# Design review: a nanobody against ribosomal protein uS8

Target, bacterial small ribosomal subunit protein uS8: MSMQDPIADMLTRIRNGQAANKAAVTMPSSKLKVAIANVLKEEGFIEDFKVEGDTKPELELTLKYFQGKSCCRKHSACQPPRSAHL

Starting nanobody: QVQLQESGGGLVQPGGSLRLSCAASGFTDEYDLMYWVRQAPEKGLEWVSTIFEEYGLPYYKDSVKGRFTVSRDNAKNTLYLQMNSLKPEDAAQYYCAKMQMYYDSSHHRLDMRVYRGQGTQVTVSS

Computed backbone of the complex, before any changes:
């Protein structure tokens, strides 16, 4: 996997999980991945995240799904109806 | 269309310095992040440094902390990597990368896309 971007791998896992309608995806944790997860949560791309474990921590992202339409791609002005979680 | 062009690579002696630049075009005001990855011969891609916002906290691979400084200038749409105290193990092709995040209204889901430039070569030898 000499050409694989670790950040692109994280994003691919998220996209694949969403396509499969998974509630969450997991991956080995790192400081960079946690920082990205925090940004994704703050911008509304994921519902939540957590890190569990001490010696080999795992990062779990709770995926978010939208049921509304006409949602713009930036954060605050584009909130789906209350039924959307994602 | 987003395009990324790296520059500033070259040959330097151990302990020397280089400053890499990555010019981005096709930028939107969408949320994104930019980062540096590198690839040495016969090795996989290795993440080096990320910065989310012009004034945000930078992030570094442990082996480059204190030696490398990442920054971005939003007015020039440019990402920088100042590399000091270069070591032979830093020699690699350095790539600028950008992740864009957006809502895909056609599929009613979040989507993310990664772009990577052609790279610039950094060589460290005495």
């Amino acid at each position: 996997m000499s050409m694989q971007d670790p950040i692109a791998d994280m994003l691919t896992r998220i996209r694949n999980g969403q396509a499969a309608n998974k509630a969450a995806v997991t991956m080995p944790s790192s400081k960079l991945k946690v920082a990205i997860a925090n940004v994704l949560k703050e911008e509304g791309f994921i519902e939540d995240f957590k890190v569990e474990g001490d010696t080999k921590p795992e990062l779990e992202l709770t995926l978010k799904y939208f049921q509304g339409k006409s949602c713009c791609r930036k954060h605050s002005a584009c909130q789906p109806p209350r039924s959307a979680h994602l | 269309q987003v395009q990324l062009q790296e520059s500033g690579g070259g040959l330097v002696q151990p302990g020397g310095s280089l400053r890499l630049s990555c010019a981005a075009s096709g930028f939107t005001d969408e949320y994104d992040l930019m980062y540096w990855v590198r690839q040495a011969p016969e090795k996989g891609l290795e993440w080096v440094s990320t910065i989310f916002e012009e004034y945000g906290l930078p992030y570094y691979k442990d082996s480059v902390k204190g030696r490398f400084t990442v920054s971005r200038d939003n007015a020039k749409n440019t990402l920088y990597l100042q590399m000091n105290s270069l070591k032979p193990e830093d020699a690699a092709q350095y790539y600028c990368a950008k992740m864009q995040m957006y809502y895909d209204s056609s599929h009613h889901r979040l989507d993310m896309r990664v772009y990577r430039g052609q790279g610039t070569q950094v060589t460290v030898s005495s």

The site was largely helical. Target residues I7, L11, L32, A35, I36, V39 and L40 formed a hydrophobic surface that extended to F45 and F66 in loops, with charges at D5, R15, K31 and E43. The nanobody met it with all three CDR loops and part of its framework. Residues are numbered sequentially along each chain, not by an antibody scheme. Every structure and binding outcome here was computed, and none was measured.

## CDR1, CDR2 and the target helices

The first variant combined Y31I, F52I and R113E, and was predicted to improve binding. In CDR1, Y31 had rested against target V39 and E43, whereas I31 met E43 and F45 in a shifted pose. In CDR2, I52 kept the contacts that phenylalanine had made with target A35, I36 and V39. Position 113 in CDR3 had no stable partner before or after. Compact aliphatic side chains may have fitted this surface better than rings, but no replacement was tested alone. The variant became the current lead.

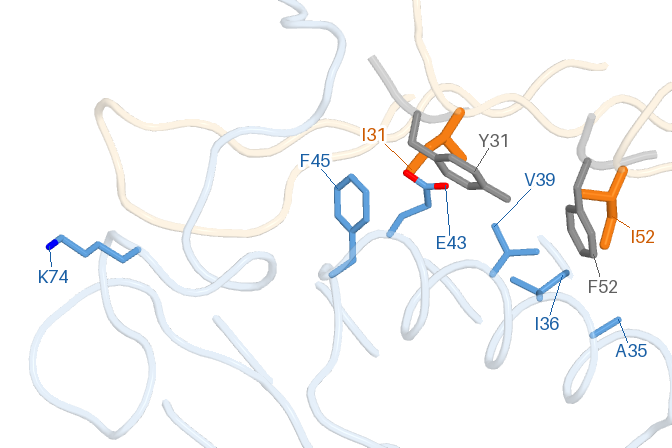
Y31I and F52I near target A35, I36, V39, E43 and F45, with old side chains in gray, new ones in orange and target residues in blue. The close-ups each come from a single predicted structure, whose polar contacts are dashed; the text follows the consensus of the predictions, so the two can differ.

Y35L with L110H was predicted to impair binding and was dropped. In the current lead, Y35 hydrogen-bonded to target D5 and lay against I7, while L110 contacted target Q18 and F45. The variant could not be placed reliably, so its contacts were unknown. Losing the tyrosine hydroxyl or putting a more polar residue beside target F45 could have contributed.

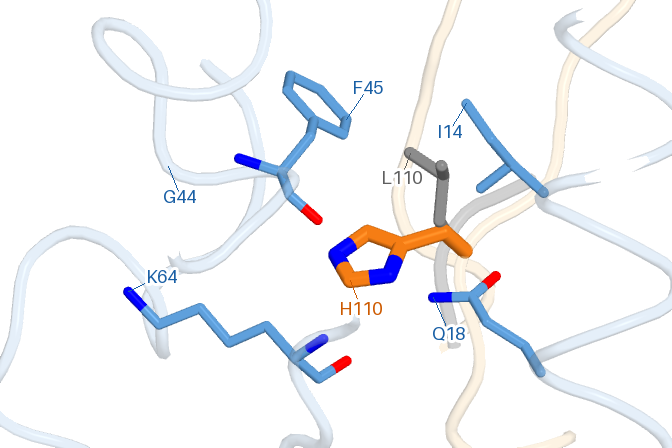
L110H near target I14, Q18 and F45, with the variant superimposed on the earlier pose.

E30D, M112D and Y115Q together were predicted to diminish binding sharply, and the current lead stood. Again, no dependable complex emerged. Of the replaced residues, only M112 had consistently touched the target, at L11 and R15. A short, charged aspartate is costly to bury against leucine, even with an arginine nearby, which made M112D the likeliest cause, though an unproven one.

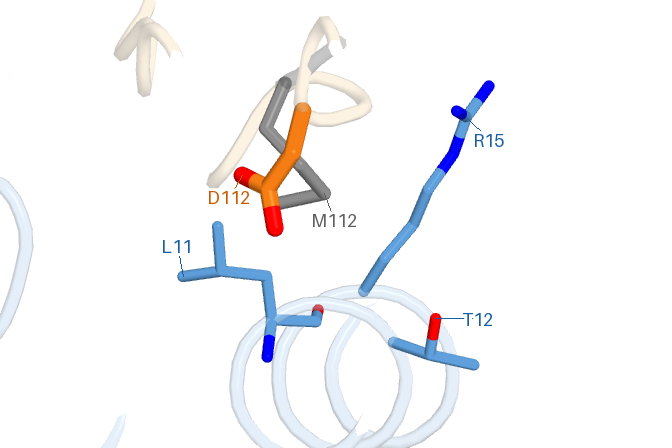
M112D beside target L11, T12 and R15, with the variant overlaid on the earlier pose.

## The rim around target F45 and the flanks of CDR1

The variant with E30D, Y102T and E113N left predicted binding about the same and was not kept. Position 30 stayed clear of the target, T102 grazed target F45 as tyrosine had, and N113 just reached target L11 and R15. Elsewhere, binder D111 lost its salt bridge to target R15 while binder R116 gained one to target D5, changes that may have offset each other.

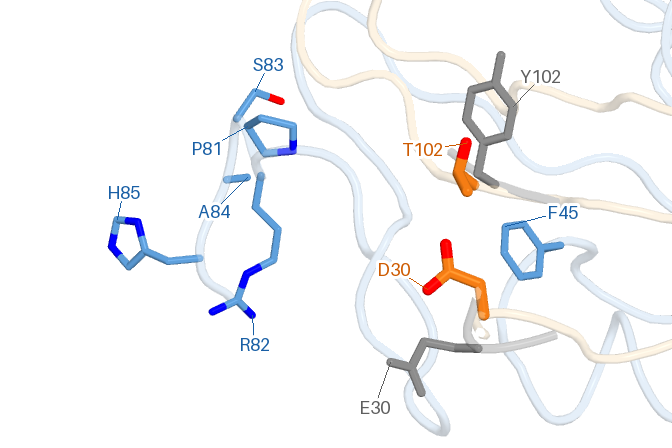
E30D and Y102T, shown with target F45 and P81 through H85.

T28S with H108A made no appreciable difference to predicted binding, so the current lead was retained. Neither residue at 28 engaged the target. H108 had only brushed target F66 and Q67, and alanine still brushed F66 after the pose moved, suggesting that the imidazole contributed little here.

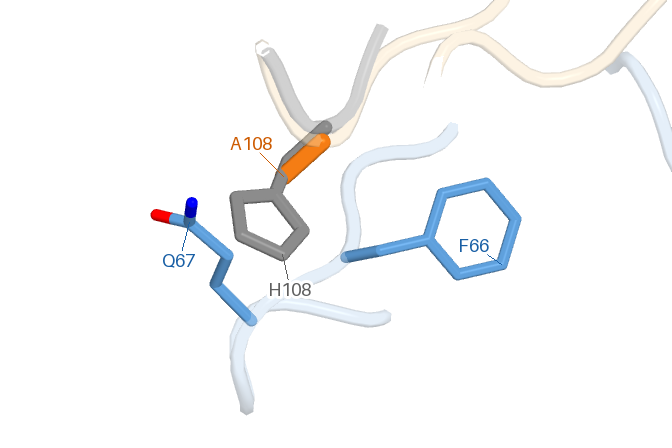
H108A beside target F66 and Q67.

Pairing E30G with L110V was predicted to be neutral, and neither was adopted at this point. G30 made no lasting contact. The shorter V110 kept target Q18 but lost F45, while binder I31 picked up target V39. Leucine's full reach at 110 seemed dispensable.

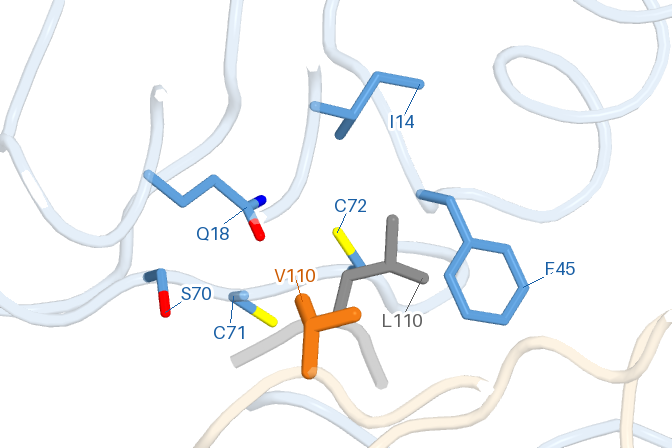
L110V near target I14, Q18 and F45.

With Y102K and Y103H, predicted binding held level and the current lead stayed. K102 gave up a faint touch on target F45, and position 103 moved from target F66 and P81 onto F45. The salt bridge from binder D111 to target R15 again disappeared without evident cost.

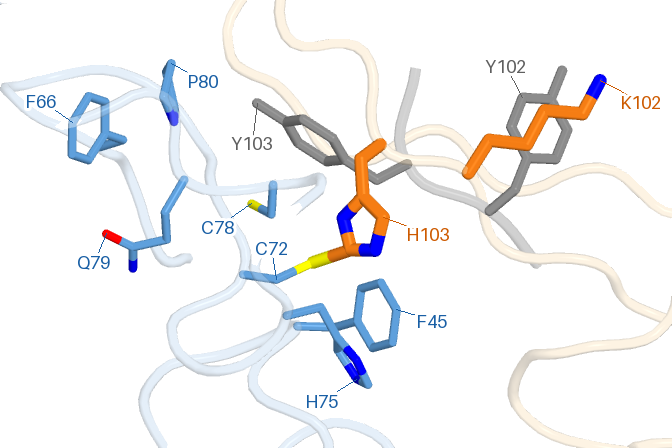
Y103H and Y102K, shown with target F45, F66 and nearby residues.

Y35E, Y102L and Y103R were predicted neither to boost nor to diminish binding, and were set aside. E35 traded the hydrogen bond to target D5 for a close approach of like charges. In the shifted pose, R103 hydrogen-bonded to the backbone of target E43 and leaned on F45, which binder L102 only skimmed. These gains may have compensated, but the Y35 hydrogen bond did not appear essential.

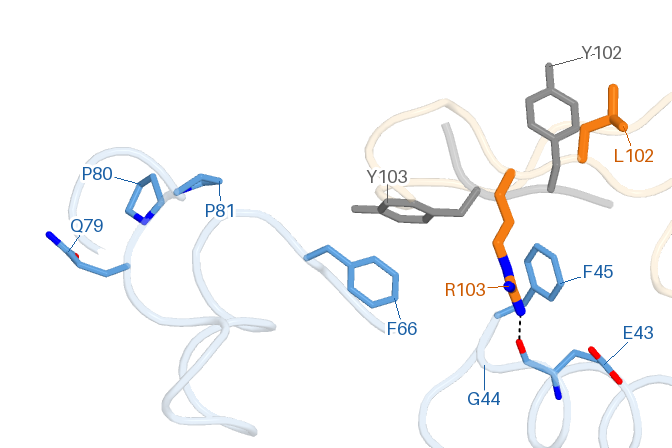
Y103R and Y102L near target E43, G44, F45 and F66.

D29L with L33W brought no real change in expected binding and was not carried forward. Position 29 remained out of contact. L33 had touched target I7 and I36, whereas the bulkier W33 touched I36 and V39. As the pose adjusted, binder I52 left target A35 and V39 for L32, so the ring apparently redistributed the packing without strengthening it.

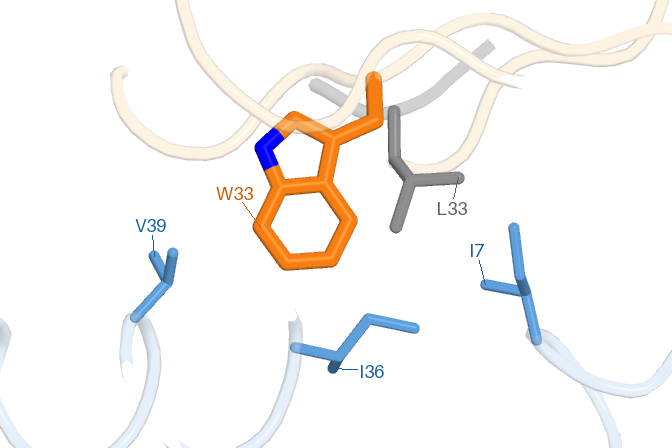
L33W with target I7, I36 and V39.

## CDR3 against target L40, G44 and F45

M101G with D111S was predicted to boost binding, and this variant became the current lead. Locally, both replacements gave something up: M101 had nestled against target L40 and F45, and D111 had formed the salt bridge to target R15. Glycine and serine merely grazed target F45, and binder Y35 lost its hold on target D5. However, the pose shifted and binder M112 reached target L40 and F45. The smaller residues may have let CDR3 settle with this methionine in the hydrophobic patch, although their separate roles were unresolved.

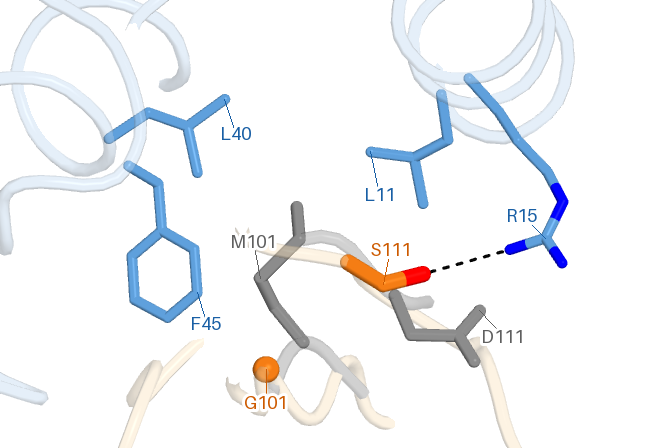
M101G and D111S near target L11, R15, L40 and F45.

Adding Y103F and S111F left predicted binding essentially unchanged, and both were discarded. F103 lay against target F66 as tyrosine had, suggesting little need for the hydroxyl. Despite its size, F111 made only glancing contact with target F45. A pose shift brought binder T50 to target I7 and gave binder Y55 a hydrogen bond to target N38, with no net benefit.

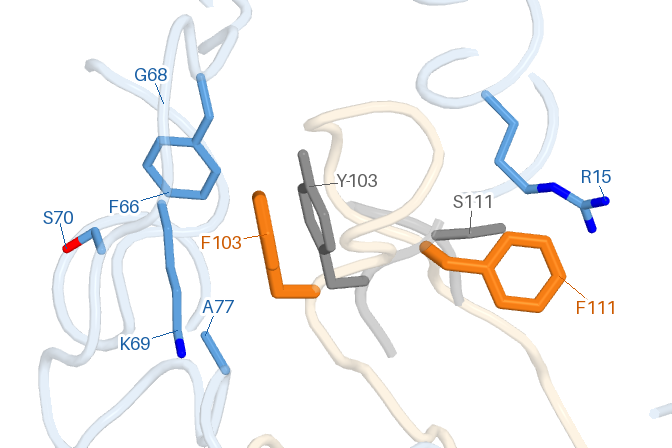
Y103F and S111F, shown with target R15, F66 and nearby residues.

L33I together with R109P was predicted to improve binding, and both joined the current lead. I33 kept target I36 and added V39. R109 had lain against target Q18, whereas proline sat on G44 and F45. In the new pose, binder Y35 regained its hydrogen bond to target D5 and binder T50 met target I7. Proline may have stiffened the loop while offering a nonpolar face to the aromatic ring, though L33I could have shared the credit.

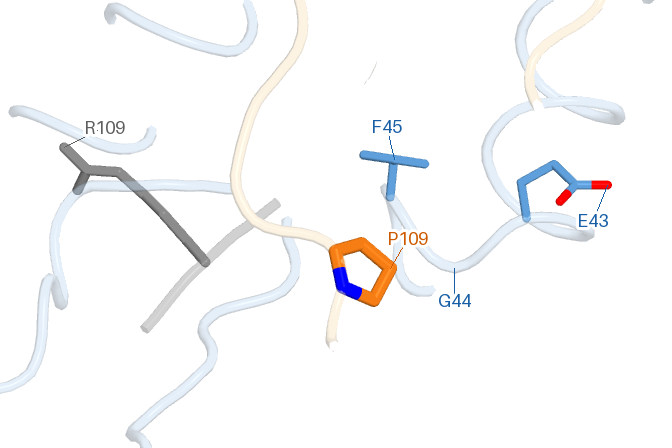
R109P beside target E43, G44 and F45, with the old binder superimposed on the new pose.

E30G, I33L and G101M had little net effect on predicted binding and were not retained. G30 removed an acid close to target E43, L33 exchanged target V39 for I7, and M101 spread across target V39, L40, E43 and F45 as the pose moved. The extra packing brought no evident reward, but neither I33 nor G101 seemed strictly required in this setting.

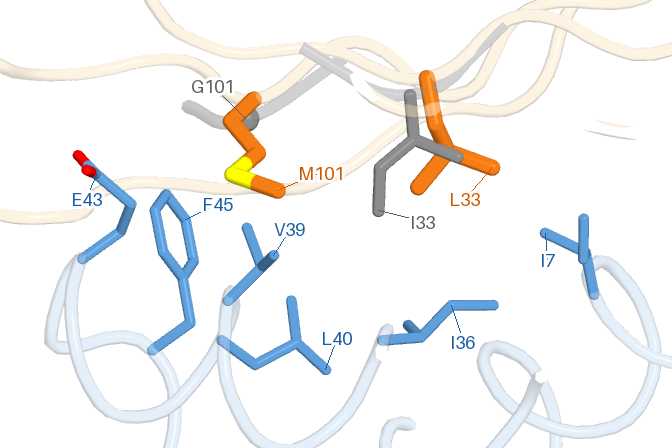
G101M and I33L among target I7, I36, V39, L40, E43 and F45.

The combination of E30G, Y102S and L110V was predicted to bind much like the current lead, which stayed in place. G30 again relieved the like-charge pairing with target E43, and S102 and V110 remained at the fringe of target F45. New contacts elsewhere, including a hydrogen bond from binder Y103 to target E43, yielded no overall gain.

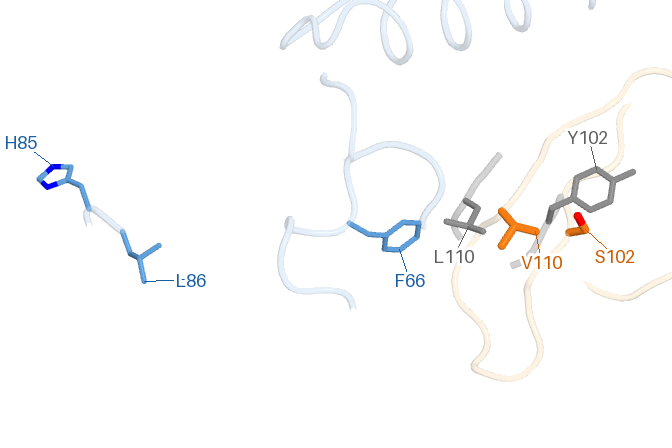
L110V and Y102S, shown with target F66, H85 and L86.

## The helical surface at target I7, L11 and I36

E30G, M99I and Y102S were predicted to boost binding, making this variant the current lead. M99 had contacted target L11, and the branched I99 engaged both I7 and L11. Binder I31 also gained target L40 and E43, while G30 and S102 touched the target only lightly. Because E30G and Y102S had been neutral alongside L110V, M99I was the probable source of the gain, perhaps through a closer fit between aliphatic side chains.

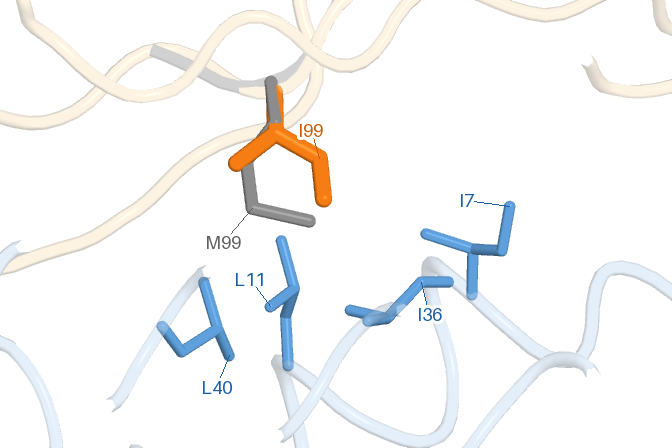
M99I with target I7, L11, I36 and L40.

I52E, H108V and E113Y were predicted to impair binding severely and were rejected. I52 had covered target A35 and I36, but glutamate left them for V39. V108 lost the contact that histidine had by then made with target F66, and Y113 stayed marginal to target L11 and R15. Binder E54 also came near the like-charged target E42. Placing a carboxylate on a hydrophobic helix face was a plausible cause, although it was not isolated.

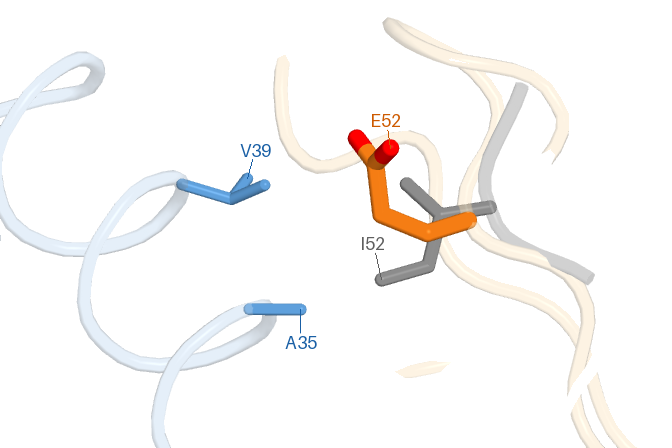
I52E near target A35 and V39, with the old binder overlaid on the new pose.

## The interface as a whole

The best design carried E30G, Y31I, L33I, F52I, M99I, M101G, Y102S, R109P, D111S and R113E. Together these were predicted to improve binding greatly over the start, with moderate confidence in the modelled interface.

Its sequence: QVQLQESGGGLVQPGGSLRLSCAASGFTDGIDIMYWVRQAPEKGLEWVSTIIEEYGLPYYKDSVKGRFTVSRDNAKNTLYLQMNSLKPEDAAQYYCAKIQGSYDSSHHPLSMEVYRGQGTQVTVSS

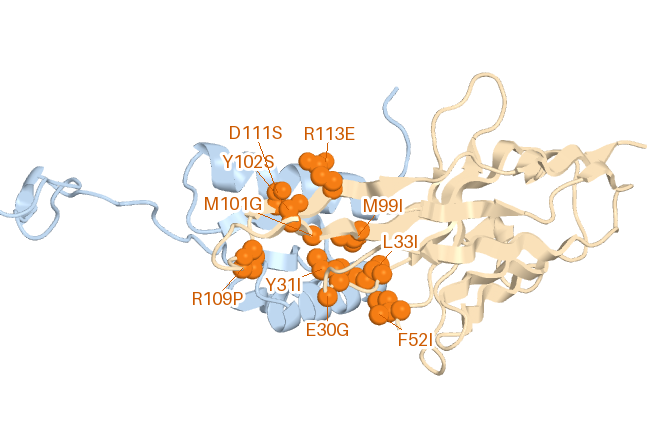
The whole final complex, with the target in pale blue, the binder in pale orange and side chains that differ from the start as orange spheres.

The predictions favored compact aliphatic side chains on the hydrophobic surface: binder I31 on target L40 and F45, I33 and I52 along target A35, I36 and V39, and I99 on target I7 and L11. In CDR3, they favored a flexible, nonpolar M112 spanning target L11, I14, L40 and F45, and P109 against target G44 and F45. Binder W47, T50 and Y59 surrounded target L32 but were never varied, while Y35 supplied a hydrogen bond to target D5.

Binder positions 30, 102 and 103 tolerated varied chemistry, added bulk at 33 or 111 brought no evident benefit, and the salt bridge to target R15 appeared expendable. The predictions argued against combining Y35L with L110H. Above all, they pointed away from acids at binder positions 52 and 112, since the variants that put charge at these nonpolar contacts suffered the largest predicted losses.